Scientist: The target is the bacterial twitching motility protein PilT: MSGSAPFLLDTHVVVWAVHEPDRLSTHARALITDVRHELLVSAASAWELATKSRVGKLPGGELLVATFEQQVAALGATLVDITPQDAILAGGFAWSHRDPFDRMLAAQALTRSGVLVTADPALTALAAVPTVW

The starting design is an 87-residue minibinder: DEDIRRFARGQRGLRRIRLRIAELEARRLGRRVSELKERALRMFIDNVEQMIESVRRRGLPRAPRIIAALREVLEEAREELRRVRRQ

Predicted complex (target, then binder):
Amino acid sequence: MSGSAPFLLDTHVVVWAVHEPDRLSTHARALITDVRHELLVSAASAWELATKSRVGKLPGGELLVATFEQQVAALGATLVDITPQDAILAGGFAWSHRDPFDRMLAAQALTRSGVLVTADPALTALAAVPTVW
Amino acid sequence: DEDIRRFARGQRGLRRIRLRIAELEARRLGRRVSELKERALRMFIDNVEQMIESVRRRGLPRAPRIIAALREVLEEAREELRRVRRQ
């Protein structure tokens, strides 16, 4: 039986942990370096990174996309797939926020009884999903 | 090339984080620090080798320069592994 909730990393946290760890809060750095915590990274983050790289919104994005699985492994995190249950919840749950990547991360945190690691005000304001920063 | 240098610095940072975690885990479990550092370094080296292969396979526009930067990271990690093995 798992003793604690998993921590799902939002996409910016993955990018910062890999490239600019000083941009992480003290708390987020402690969570990532504590071997007792189960860290998750969503396949939706791969989709978001590939999208932003394609449209020119992510400097160095081609490197992150090409090495995504290795970066997740280097963080000690587990890559989680998007399930039909995740997708249905993400598309339908009562929240006015329209960003599909944020909706997916919120849904996956809910379906896994996890905590979302994020500094994004939209996600921290969502009462249904526990967040930490 | 600043993005390539930043990527390489990031890999060095991740190596340091993994070694720090190995130290903390060894202390918590009552195991030799060098043993867990060696395991962490071998995993890091394998991961960087896989990155090099992925960059090559995908044919990224600046693949030769990216691979050169990653090979530097790889050699540094291999030297660190040799130092840990002497402990």

Where does it sit?

Colleague: On a mostly helical surface. From the binder's first helix, Phe7 lies against target His19, Leu63, Thr67 and Gln71. The second helix runs past target Ala66, Thr67 and Gln70, and the following loop and third helix reach target Glu62 and Leu63. All structures and binding outcomes here are computer predictions, not measurements.

Scientist: That is our working design, then, unless a step improves on it. What does the binder mutation p.Phe7Ile do?

Colleague: The variant is expected to be a much weaker binder. Isoleucine still touches target His19 and Leu63 but misses Thr67 and Gln71. With no other residue changed, the ring's reach seems to matter.

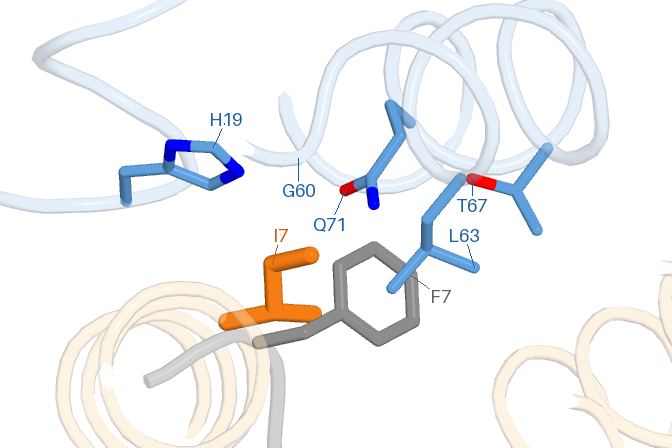
The p.Phe7Ile site, with the old side chain gray, the new one orange, and target residues including His19, Leu63, Thr67 and Gln71 blue. The close-ups each come from a single predicted structure, whose polar contacts are dashed; only those that persist from model to model count as bonds in the text.

Scientist: And p.Arg18Met, further along the first helix?

Colleague: A weaker binder is expected. Arginine donates a hydrogen bond to the backbone of target Leu75. Methionine's side chain cannot, and it finds no lasting contact, which probably explains the loss.

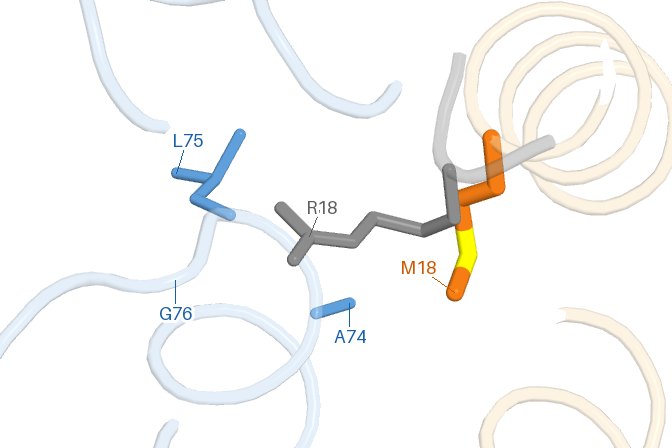
The p.Arg18Met mutation beside target Ala74, Leu75 and Gly76.

Scientist: What about p.Arg18Leu, p.Ile21Pro and p.Asn47Arg together?

Colleague: That is expected to be a much weaker binder, and it cannot be placed reliably. In the working design, Arg18 meets target Leu75, Ile21 rests on target Thr33 and Val35, and Asn47 hydrogen-bonds to the backbone of target Gln70. Proline may disrupt the first helix, but no single mutation can be blamed.

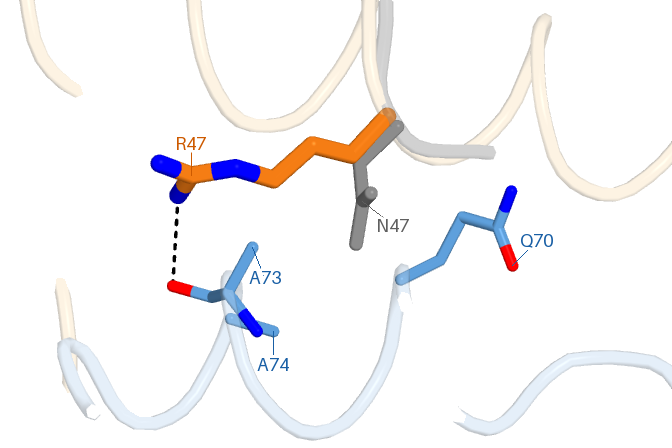
The p.Asn47Arg mutation with target Gln70, Ala73 and Ala74.

Scientist: How does p.Ser54Phe fare in the second helix?

Colleague: The prediction is a much weaker binder, with no dependable placement. The small serine hydrogen-bonds to the backbone of target Ala66. A bulky ring lacks that hydroxyl and may not fit so near the target's main chain.

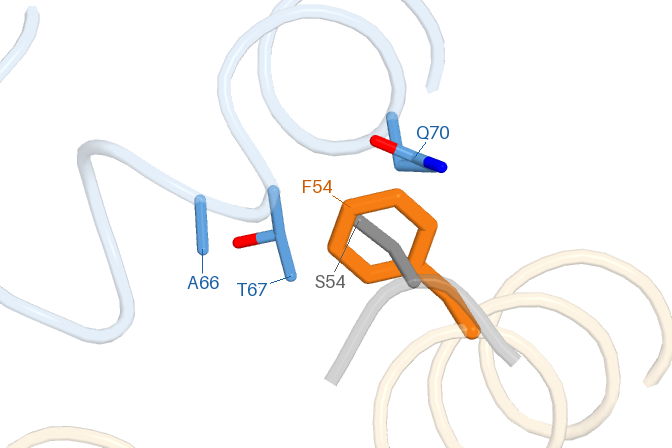
The p.Ser54Phe mutation near target Ala66, Thr67 and Gln70.

Scientist: Suppose a step combines p.Phe7Val, p.Gly10Ala and p.Ile21Ala, all in the first helix.

Colleague: Expected binding is about the same, so the starting design stays. Val7 loses target Thr67 and Gln71, and Ala21 keeps target Val35 but loses Thr33. Meanwhile Ala10 rests against target Val18 and His19, where glycine only grazes Val18. That gain may offset the losses, though the step doesn't separate them.

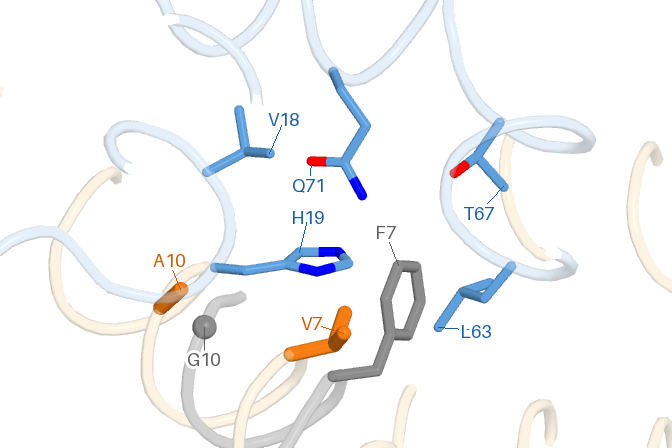
The p.Phe7Val and p.Gly10Ala mutations with target Val18, His19, Leu63, Thr67 and Gln71.

Scientist: What happens with p.Ile66Val in the third helix?

Colleague: It is expected to be a stronger binder and becomes the working design. Both side chains touch target Leu63, so the local contact doesn't explain it. Elsewhere, binder Arg6 gains a salt bridge with target Glu20, while binder Asp3 approaches the similarly charged target Glu62. Removing a methyl group perhaps lets the binder settle differently.

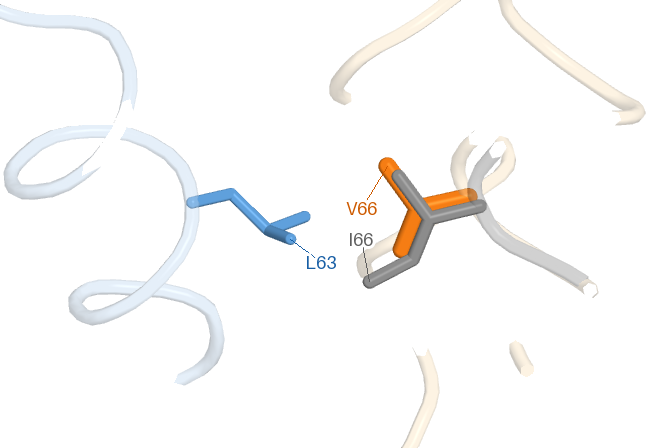
The p.Ile66Val mutation beside target Leu63.

Scientist: On that background, what about p.Asp3Glu, p.Arg18Met and p.Ile21Arg?

Colleague: Together they are expected to give a weaker binder. Glu3 keeps a hydrogen bond to the backbone of target Gly60, and Arg21 adds one to that of target Ile32. But Met18 trades the bond to target Leu75 for contact with Ala74, and binder Arg62 loses its salt bridge to target Glu62. These losses may outweigh the gain.

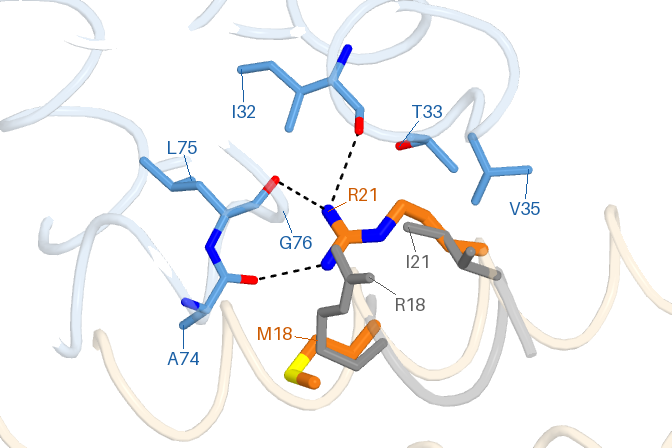
The p.Ile21Arg and p.Arg18Met mutations with target Ile32, Thr33, Val35, Ala74 and Leu75.

Scientist: And p.Met51Val, in the second helix?

Colleague: This variant is expected to be a weaker binder. Valine still meets target Thr67 and Gln70, but binder Gln50 and Leu60 lose touch with target Gln70 and Glu62, respectively. A short, branched side chain may seat the helix less well than flexible methionine.

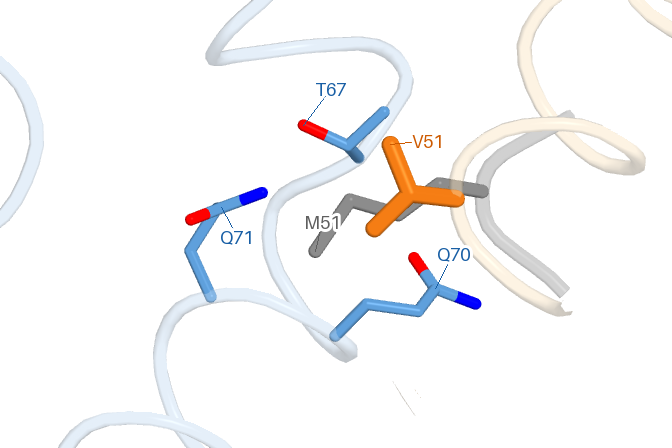
The p.Met51Val mutation near target Thr67, Gln70 and Gln71.

Scientist: What comes of p.Leu14Gly, p.Gln50Ala and p.Leu60Tyr?

Colleague: A much weaker binder, by prediction. Gly14 gives up leucine's nonpolar contact with target Ala74 and Leu75, and may loosen the first helix. Ala50 in the second helix still touches target Gln70, while Tyr60 in the loop keeps target Glu62 but loses Ala66. The step doesn't isolate a cause.

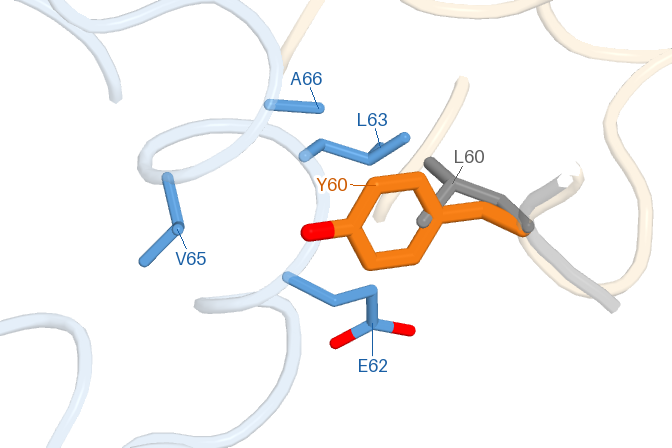
The p.Leu60Tyr mutation with target Glu62, Leu63, Val65 and Ala66.

Scientist: How about p.Phe7Asp, p.Leu14Phe and p.Arg58Gly?

Colleague: The combination is expected to be a much weaker binder, and its position on the target is uncertain. Aspartate puts a charge where the ring covers target Leu63, phenylalanine adds bulk by target Ala74 and Leu75, and glycine removes the side chain touching target Ala66. Any of these could contribute.

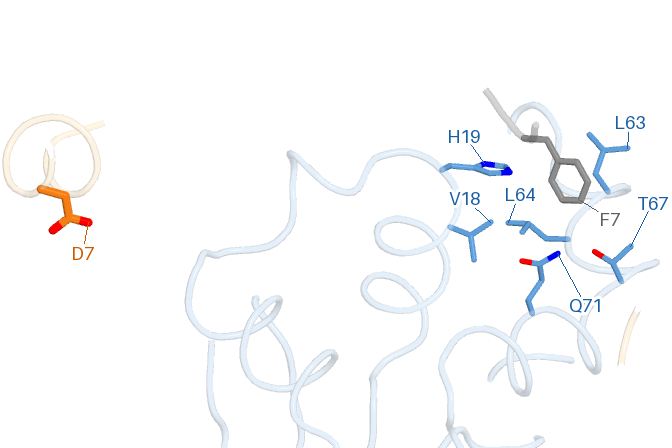
The p.Phe7Asp mutation laid onto the earlier design's pose, near target His19, Leu63 and Thr67.

Scientist: What does p.Gln50Ala do alone?

Colleague: It is expected to be about as strong a binder, and isn't carried forward. Alanine touches target Gln70 as glutamine does, so the amide seems dispensable, though binder Leu14 slips off target Ala74. This suggests that the loss in the earlier step containing p.Gln50Ala involves p.Leu14Gly or p.Leu60Tyr.

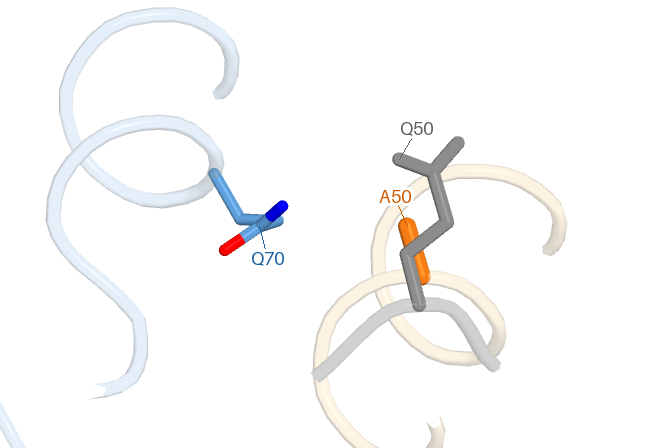
The p.Gln50Ala mutation beside target Gln70.

Scientist: And p.Met51His, one position along?

Colleague: A much weaker binder is expected, with no trustworthy placement. Methionine lies along target Thr67 and Gln70, and a rigid, polar ring may be unable to follow it. Taken with valine, this suggests a need for a long, flexible, nonpolar side chain.

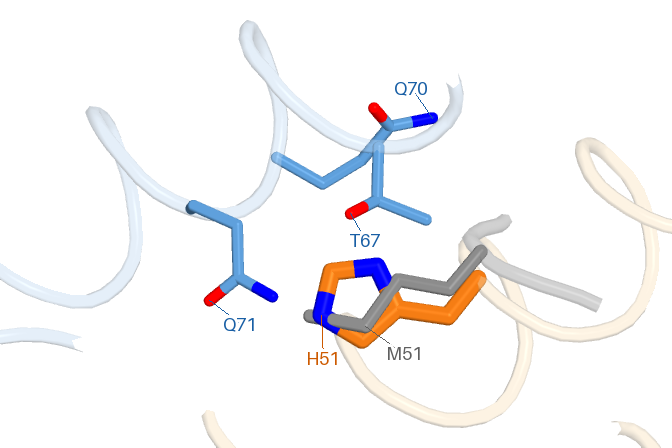
The p.Met51His mutation near target Thr67, Gln70 and Gln71.

Scientist: What happens with p.Glu25Trp, in the first helix?

Colleague: It is expected to be a weaker binder. Glutamate only brushes target Val35, whereas tryptophan lies against it. The contacts don't explain the decline, but they show that added nonpolar contact is no guarantee of improvement.

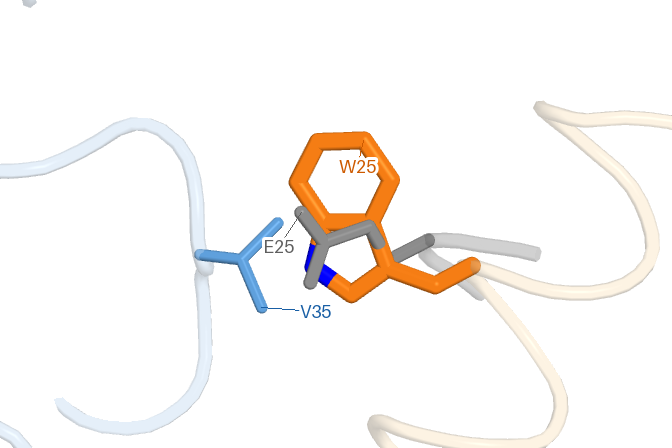
The p.Glu25Trp mutation beside target Val35.

Scientist: What about p.Leu14Glu, in the same helix?

Colleague: The prediction is a much weaker binder. Glutamate keeps leucine's contact with target Ala74 but loses Leu75, although binder Arg18 gains a hydrogen bond to the backbone of target Ala74. Holding a charge against this nonpolar patch is probably costly.

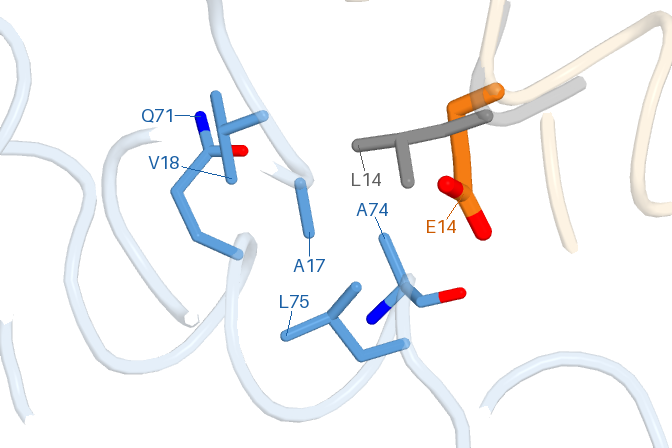
The p.Leu14Glu mutation with target Val18, Gln71, Ala74 and Leu75.

Scientist: What does p.Gly10Ser do?

Colleague: It is expected to be a stronger binder, and Ser10 joins Val66 in the working design. Where glycine hardly reaches target Val18, serine nestles against target Val18 and His19, hydrogen-bonding to the former's backbone and to the histidine. It seems to fill a small gap while satisfying polar partners. Binder Asp3 also moves away from target Gly60 and Glu62.

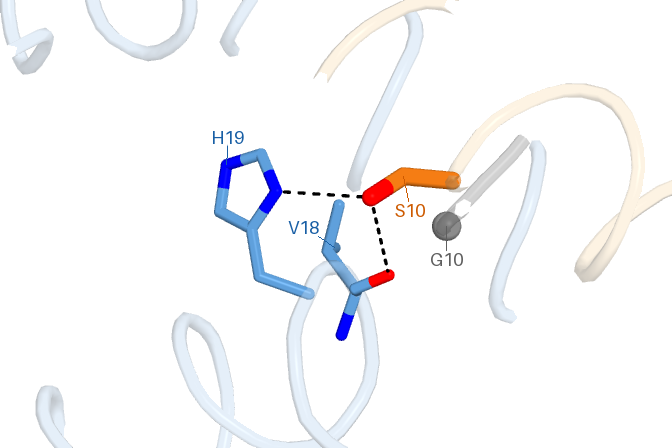
The p.Gly10Ser mutation beside target Val18 and His19.

Scientist: How does p.Asp3Met fare, near the binder's beginning?

Colleague: The expectation is a much weaker binder. Aspartate now only skims target Gly60 and Leu63, while methionine settles on Gly60. However, binder Ser10 loses its close fit with target Val18, and binder Arg62 its salt bridge to target Glu62. The cost may come from those indirect changes.

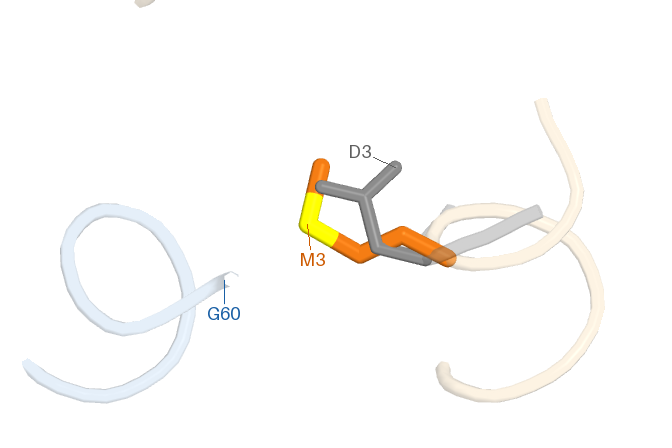
The p.Asp3Met mutation beside target Gly60.

Scientist: And p.Gln50Ala, now with Ser10 present?

Colleague: Expected binding is again about unchanged. Either residue touches target Gln70, and the working design keeps glutamine.

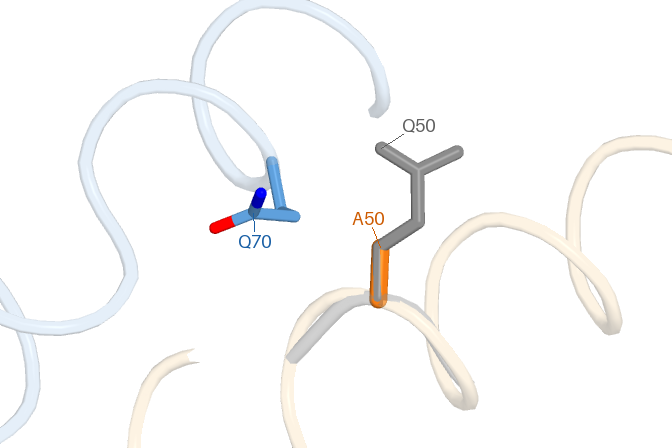
The p.Gln50Ala mutation with target Gln70.

Scientist: What about p.Arg18Asn, p.Glu49Gln and p.Gln50Ala together?

Colleague: That is expected to be a stronger binder, and all three are kept. Asn18 hydrogen-bonds to the backbone of target Ala74 instead of Leu75, and binder Leu14 and Ile17 gain contact with target Val18 and Pro21, respectively. Binder position 49, in the second helix, has no stable contact before or after, and Ala50 still meets target Gln70. The shorter donor at 18 may reseat the first helix, but its contribution isn't isolated.

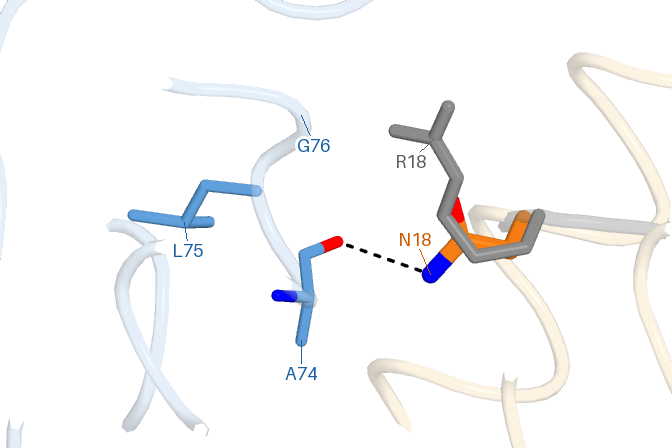
The p.Arg18Asn mutation near target Ala74, Leu75 and Gly76.

Scientist: Which design comes out best overall?

Colleague: The one carrying p.Gly10Ser, p.Arg18Asn, p.Glu49Gln, p.Gln50Ala and p.Ile66Val. It is expected to be a much stronger binder than the start, with a confidently predicted interface. Its sequence is: DEDIRRFARSQRGLRRINLRIAELEARRLGRRVSELKERALRMFIDNVQAMIESVRRRGLPRAPRVIAALREVLEEAREELRRVRRQ

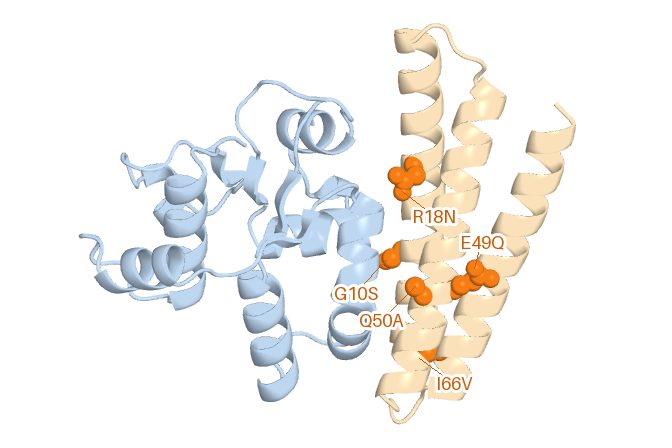
The final complex, with the target pale blue, the binder pale orange and side chains that differ from the start as orange spheres.

Scientist: So what does PilT want from a binder?

Colleague: The predictions favor nonpolar binder side chains of particular shapes: Phe7 against target Leu63 and Thr67, Leu14 by target Val18, flexible Met51 along target Thr67 and Gln70, and compact Val66 at target Leu63. Around them, they favor hydrogen bonds from small Ser10 to target His19, and from Asn18 and Ser54 to the target's backbone. Binder Arg6 and Arg62 supply salt bridges to target Glu20 and Glu62, while binder position 50 accepts glutamine or alanine. On the binder, the predictions disfavor a negative charge at 14, methionine at 3 or 18, large rings at 25 or 54, valine or histidine at 51, and shrinking Phe7 on its own.